Scientist: The target is a bacterial DUF6398 domain-containing protein: MNKTISVPKKMEEKYNEIATIIEEFCSVHLNKEYEQLCLQLCAALCRKRPSPLEKGRANTWACGIVHAIGTANFLFDSSQHPTITPKELYEGFGVSGGTGSSKSKQIRDLMKIDYFNTDWALPSKLADNPMVWMISVNGFAIDARNAPKEIQEHAYKMGIIPYIPE

The starting design is a 90-residue minibinder: MDLEEEKKKIEEVEDPYERLYLAAKFLEKVFMEAVKVGVDSREAFDYAFEVFEKKYRELLASGGDEDYAEYIKRIAEKLSKKFNELFGSN

The two are predicted to dock like this:
Amino acid sequence: MNKTISVPKKMEEKYNEIATIIEEFCSVHLNKEYEQLCLQLCAALCRKRPSPLEKGRANTWACGIVHAIGTANFLFDSSQHPTITPKELYEGFGVSGGTGSSKSKQIRDLMKIDYFNTDWALPSKLADNPMVWMISVNGFAIDARNAPKEIQEHAYKMGIIPYIPE
Amino acid sequence: MDLEEEKKKIEEVEDPYERLYLAAKFLEKVFMEAVKVGVDSREAFDYAFEVFEKKYRELLASGGDEDYAEYIKRIAEKLSKKFNELFGSN
Repeated sequence: MNKTISVPKKMEEKYNEIATIIEEFCSVHLNKEYEQLCLQLCAALCRKRPSPLEKGRANTWACGIVHAIGTANFLFDSSQHPTITPKELYEGFGVSGGTGSSKSKQIRDLMKIDYFNTDWALPSKLADNPMVWMISVNGFAIDARNAPKEIQEHAYKMGIIPYIPE
Repeated sequence: MDLEEEKKKIEEVEDPYERLYLAAKFLEKVFMEAVKVGVDSREAFDYAFEVFEKKYRELLASGGDEDYAEYIKRIAEKLSKKFNELFGSN
């Protein structure tokens, strides 16, 4: 929904500074999917009035942004792909764990990033979130993945689920 | 679902971040099964929730990222709230 890269003119220089740091980190340690979502989050933060990104160091905000997206997508779980440790993330941005986690929480609180808000879920991980698939039929919550194909097709057409599961 | 079998699978994992993730997924699985059959599975949910809370505390005790742990804990808390809304509180 707010996943555009549109940035107010006054924030363009700060956005570009942070974006460069994010792109460099993601190309080495993560992937393009993470990069794009983190840049979208950075742009969304720039659009806040006032923007929290007006003040503070670019590397600190870049760390907070990647940490926020990573936390929402289970980056620190070693069974995930991609994955890194918290130490690797903080060292990669040159910030302390306290500083990085504090910025991450600030961002997640401001942007309402949580497991049940799929705006910040990586596209490749949408299938793993059961809240994406839980729909209401006659007042009962059901898992659309187990619904008849006709129900799935209707839910997809209505925009209730992101794709028709196999 | 064999609850003890699921717990053992989680306990066998060495990485505390993975254990916490698996515990959260175990709780989700119990929740979704209750939704699927439309039957109050309070005992199974409470079992899975206790497993989750233990892995949460283990991650913190190992010096894990507190912010990340708290984020995952909120998933469990919201599932508990939703479970109570669907099946009533006990």

How does it sit?

Colleague: All the structures and outcomes here are computed predictions, untested by experiment. The binder lays its second and fourth helices against the target. On the second, Y17 and Y21 meet the target's F74, F76, D77 and P86, while E28, F31 and M32 reach its Y115 and the stretch from P130 to M134. On the fourth, Y68, Y71, I72 and I75 gather around the target's T71, F74 and Y115. In a binder loop, D65 hydrogen bonds to the target's H67 and Y90.

Scientist: Call the best design at any moment the parent. What happens in the first trial, Y21N?

Colleague: It is expected to reduce affinity sharply. In the parent, this tyrosine rests against the target's F74 and D77. With the smaller, polar asparagine, the binder has no reliable placement, so the contacts cannot tell us why it suffers.

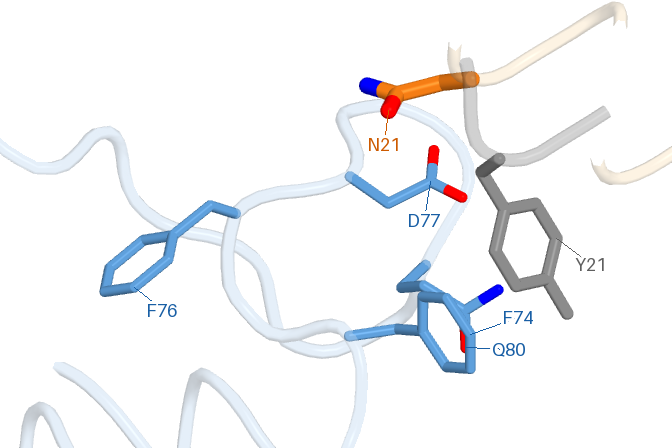
Binder substitution Y21N near target F74, F76, D77 and Q80, with the old side chain gray, the new one orange and target residues blue. The close-ups each come from a single predicted structure, whose polar contacts are dashed; the text follows the consensus of the predictions, so the two can differ.

Scientist: What about Y71W, on the fourth helix?

Colleague: That is expected to reduce affinity. The tyrosine lies against the target's T71, A72, R108 and D114 and hydrogen bonds to the backbone of its Y115. Tryptophan is bulkier and lacks the hydroxyl, so it may fit poorly, though its modelled position is uncertain.

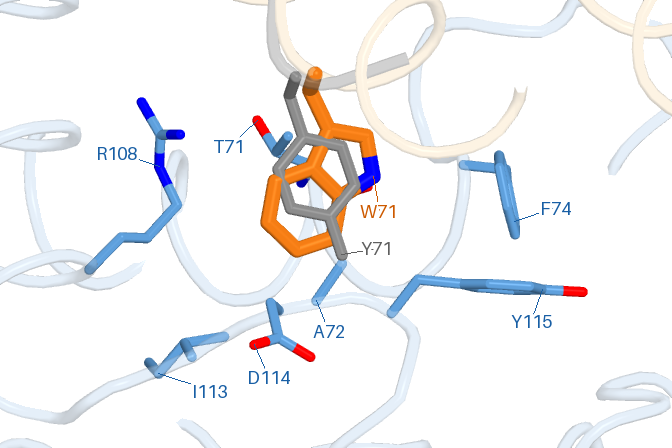
Y71W among target T71, A72, R108, D114 and Y115.

Scientist: And reversing a charge with E28K?

Colleague: This is expected to reduce affinity greatly. The glutamate hydrogen bonds to the target's Y115 and nestles against that ring and P130. The lysine variant finds no convincing arrangement, perhaps because its side chain cannot accept a hydrogen bond.

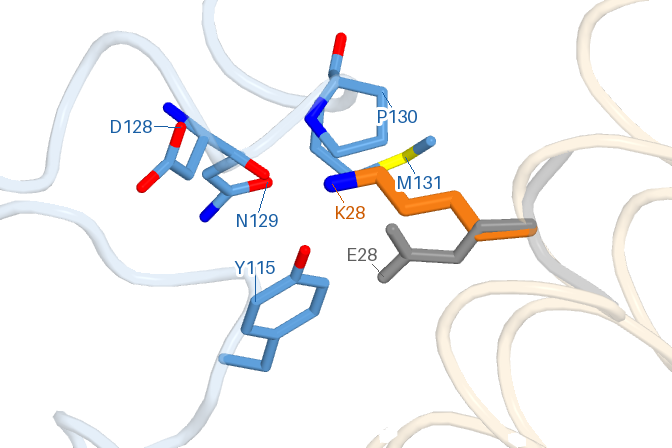
E28K, overlaid on the parent's pose, near target Y115, D128 and P130.

Scientist: How does E18R+D40E fare?

Colleague: The pair is expected to enhance affinity greatly and becomes the parent. Binder E18 lies against the target's D77 and S79, putting like charges close together. Arginine keeps the S79 contact and removes that repulsion, without forming a salt bridge. Position 40, in a loop, makes no lasting contact either way. Meanwhile, the target's M134 gains the binder's V35 as a neighbor and loses its K82. Charge relief is a plausible explanation, but neither substitution is tested alone.

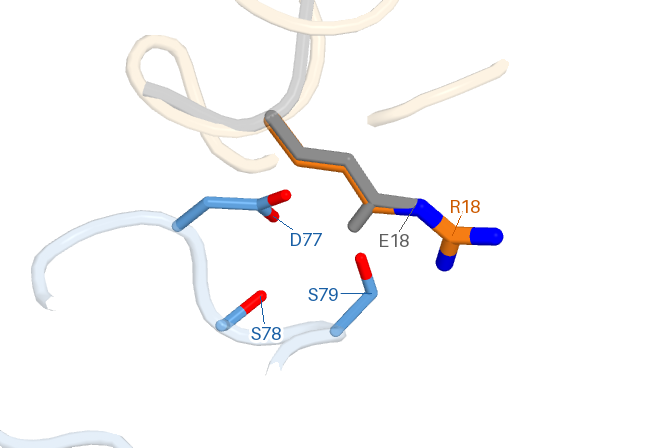
E18R beside target D77, S78 and S79.

Scientist: On that parent, what does Y71H+K78E do?

Colleague: Together they are expected to reduce affinity substantially. Histidine still touches the target's T71 and D114, but loses A72, R108 and the bond to Y115's backbone. Glutamate at 78 stays against the target's F116 and gives up the salt bridge to D114. Binder L79 also leaves F116. The smaller ring or the reversed charge could be responsible, or both.

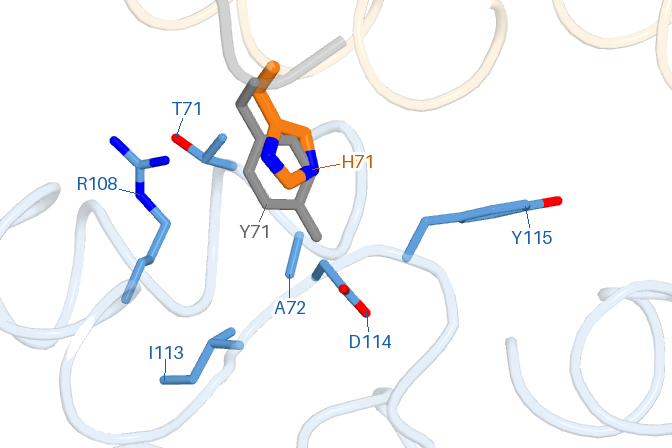
Y71H with target T71, A72, R108, D114 and Y115.

Scientist: Next is Y17L, on the second helix.

Colleague: It is expected to reduce affinity by a wide margin. Tyrosine covers the target's F76 and P86, whereas leucine only grazes F76. Binder D15 and R18 lose contacts with the target's S78 and S79, and a new bond from binder Y21 to target Q80 does not compensate. This patch seems to need the ring's reach as well as a hydrophobic surface.

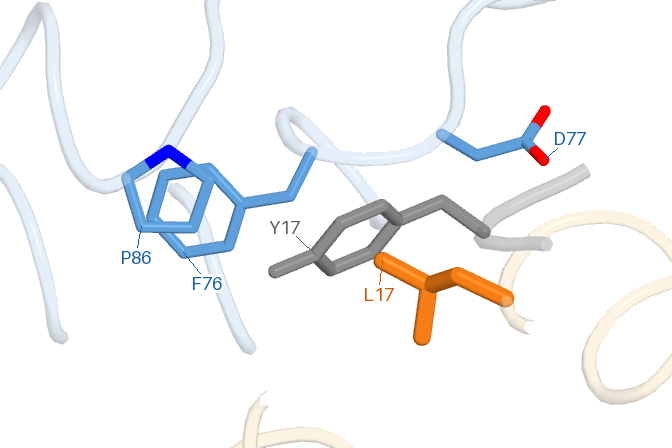
Y17L near target F76, D77 and P86.

Scientist: What if M32Q puts an amide on that helix?

Colleague: That is expected to reduce affinity severely. Methionine fits among the target's P130, M131, M134 and D143, a mostly nonpolar patch. Glutamine is similar in length, but burying its amide there would probably be costly. This is an inference, since the variant has no dependable pose.

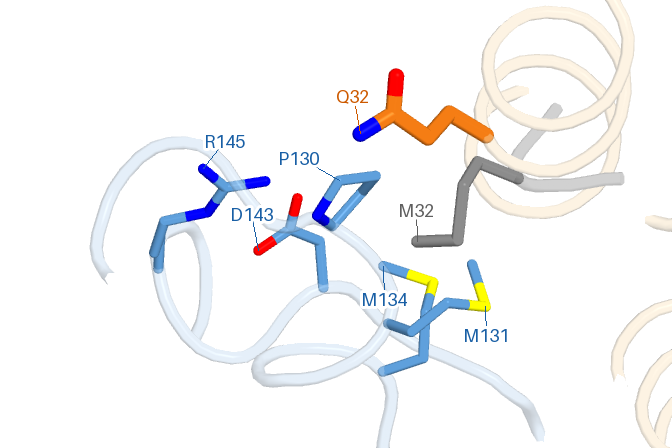
M32Q beside target P130, M131, M134 and D143.

Scientist: And Y21E+I75L?

Colleague: The combination is expected to reduce affinity heavily. In the parent, Y21 touches the target's F74 and D77, and I75 its F74, Y115 and F116. Glutamate could repel D77, and leucine's different branching could disturb the aromatic cluster. The resulting placement is unclear, and the two effects cannot be separated.

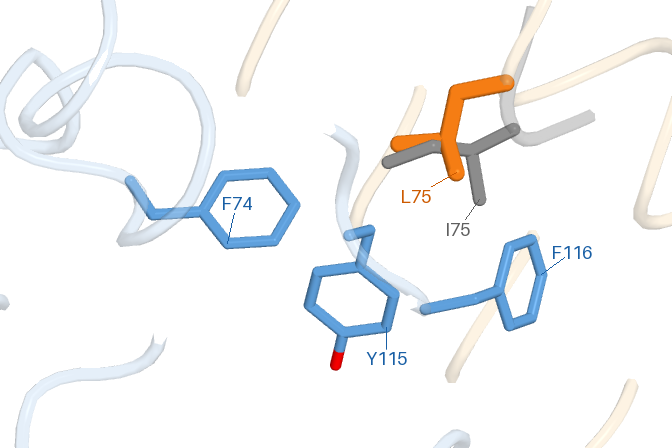
I75L among target F74, Y115 and F116.

Scientist: Back at position 28, how about E28Q?

Colleague: It too is expected to reduce affinity sharply, and leaves the binding mode unresolved. Glutamine has nearly the shape of the glutamate that sits against the target's Y115 and P130. That suggests the charged carboxylate matters, perhaps as a stronger hydrogen bond acceptor for Y115.

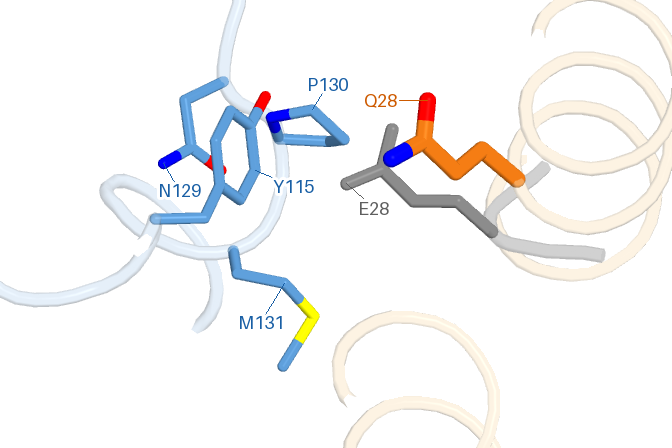
E28Q near target Y115, N129, P130 and M131.

Scientist: What comes of K78Q?

Colleague: This substitution is expected to enhance affinity, and it is carried forward. Glutamine keeps the packing against the target's F116 and drops lysine's salt bridge to D114. Exposed salt bridges often contribute little once the cost of shedding water is paid, and this one appears dispensable. The contacts do not explain the gain itself.

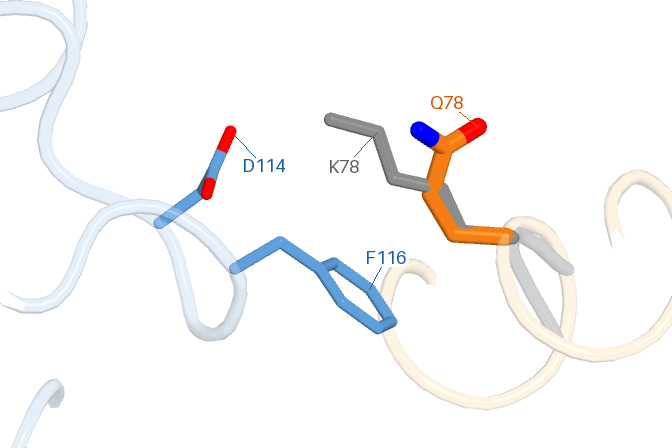
K78Q beside target D114 and F116.

Scientist: Then F45K, on the third helix?

Colleague: It is expected to reduce affinity greatly. Neither residue has a persistent contact with the target, so the interface offers no direct explanation. The phenylalanine may support the binder's own fold in a way a charged lysine cannot.

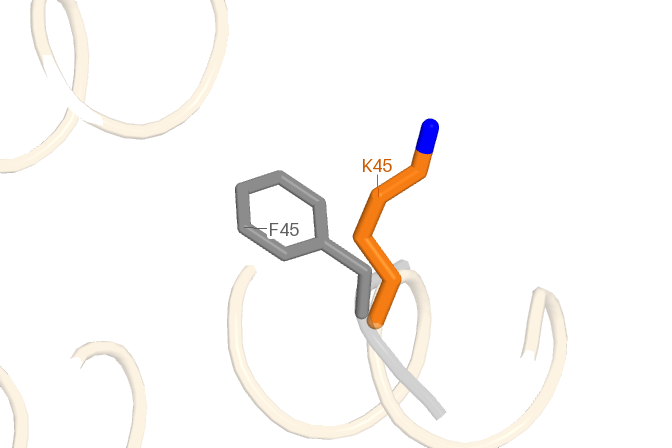
F45K, with no target residue close enough to be drawn.

Scientist: And K82D, near the end of the fourth helix?

Colleague: That is expected to reduce affinity considerably. In this parent, lysine leans on the target's F116, while aspartate merely brushes its M131. Binder D15 also loses a bond to the backbone of target S78. Lysine's long hydrocarbon stem probably supplies packing that a short acid cannot.

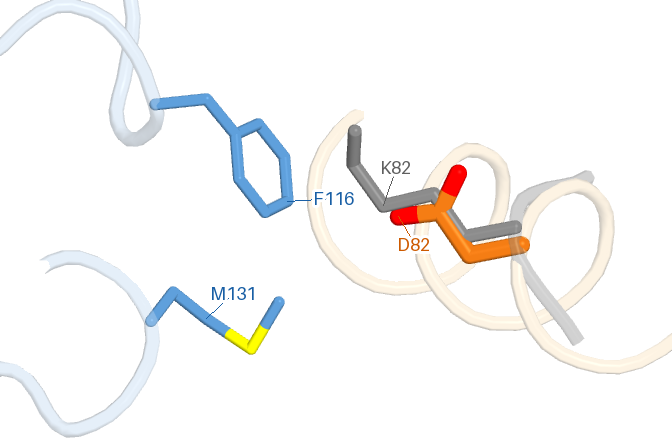
K82D near target F116 and M131.

Scientist: What does D67S give?

Colleague: It is expected to enhance affinity and joins the parent. Aspartate touches the target's H67 and S101 and forms a salt bridge with its R108. Serine gives up H67, keeps S101 and hydrogen bonds to R108, with a backbone bond contributing as well. Although binder D15 loses its bond to target S78's backbone, the small neutral side chain may allow a better fit against the arginine.

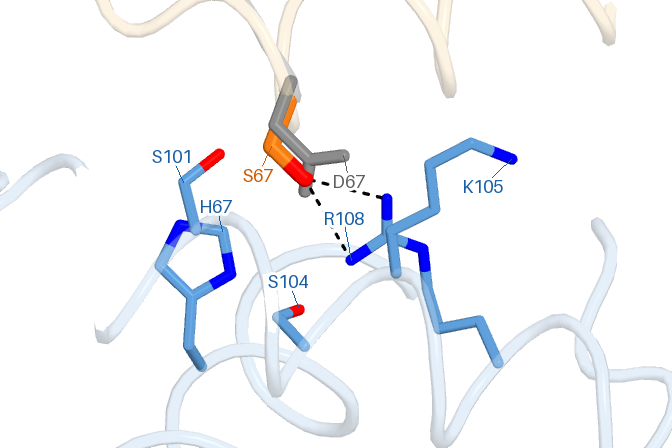
D67S with target H67, S101, K105 and R108.

Scientist: How about I72Q?

Colleague: It is expected to reduce affinity steeply. Like isoleucine, glutamine touches the target's F74, and it adds a hydrogen bond to the backbone of target T71. But binder K25 and Y71 lose their bonds to the target's Y115, and I75 slips off F74. The new polar contact seems to come at the expense of the surrounding fit.

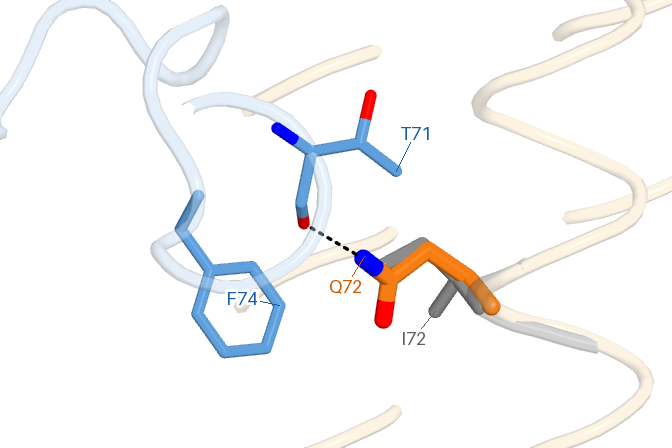
I72Q beside target T71 and F74.

Scientist: What happens with E28M?

Colleague: Methionine is expected to reduce affinity greatly. It stays against the target's Y115 but loses the hydrogen bond and the P130 contact. Binder K25 also loses its bond to Y115, and F31 parts from target M131. Alongside lysine and glutamine, this points to the carboxylate as an anchor for the region.

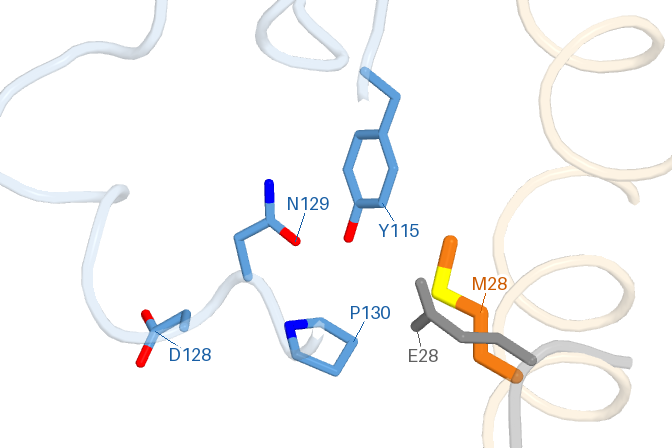
E28M near target Y115, D128 and P130.

Scientist: And L3I, on the first helix?

Colleague: It is expected to leave affinity about the same, so the parent stays. Neither side chain engages the target consistently, and exchanging similar hydrophobic residues there probably disturbs little.

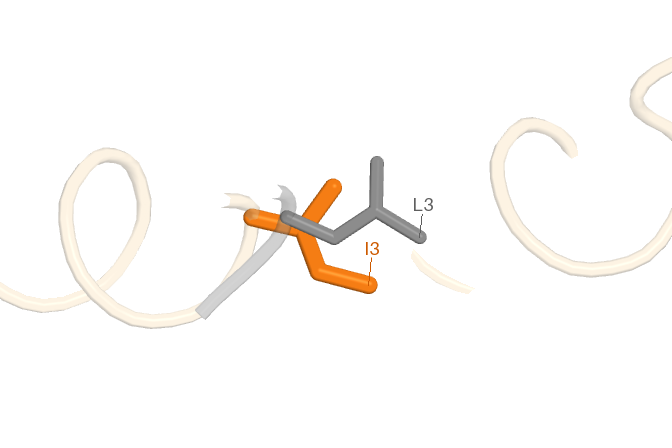
L3I, with no target residue near enough to show.

Scientist: What does Y21S do?

Colleague: Affinity is expected to be essentially unchanged, and the parent keeps its tyrosine. Serine loses the target's F74 but stays against D77 and hydrogen bonds to it. Binder R18 also comes against D77, and D15 regains its bond to target S78's backbone. These contacts may offset the missing ring. An aromatic is therefore not essential in this parent, although asparagine fares badly in the starting design.

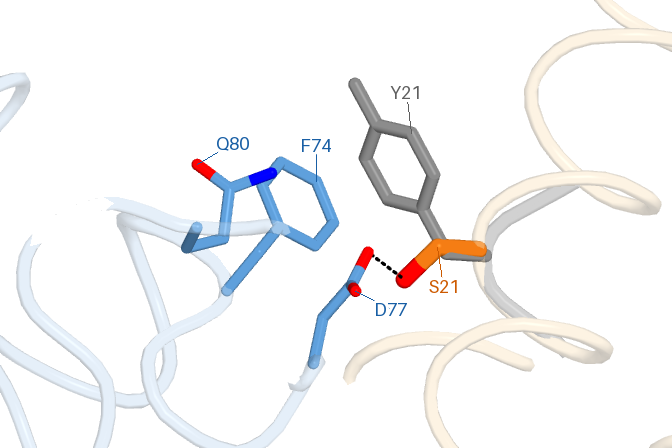
Y21S near target F74, D77 and Q80.

Scientist: Which design is best overall?

Colleague: The one carrying E18R+D40E+K78Q+D67S. It is expected to enhance affinity greatly over the start, and its interface is predicted with confidence. Its sequence is: MDLEEEKKKIEEVEDPYRRLYLAAKFLEKVFMEAVKVGVESREAFDYAFEVFEKKYRELLASGGDESYAEYIKRIAEQLSKKFNELFGSN

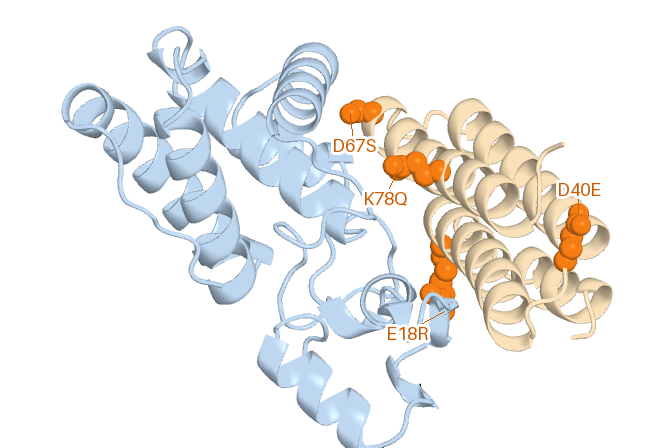
The final complex, with the target pale blue, the binder pale orange and side chains that differ from the start as orange spheres.

Scientist: So what does this target want from a binder?

Colleague: The predictions favor close nonpolar packing with well-placed hydrogen bonds. On the binder, that means tyrosine at 17 over the target's F76 and P86, and tyrosine at 71 reaching the backbone of target Y115. They favor glutamate at 28 for Y115, methionine at 32 for the patch around target M131, isoleucine at 72 against target F74, and a long side chain at 82 against target F116. Binder D65, Y68 and I75 also carry the modelled interface, though none is varied alone.

Neutral serine at 67 and glutamine at 78 are preferred to the original salt-bridging residues, and position 21 accepts tyrosine or serine. An acid at 18 beside the target's D77 is probably best avoided, though that evidence comes from a paired substitution. The predictions also argue against amides at 21, 32 and 72, tryptophan at 71, leucine at 17, aspartate at 82, removing the carboxylate at 28, and putting lysine in place of binder F45, even though it lies off the interface.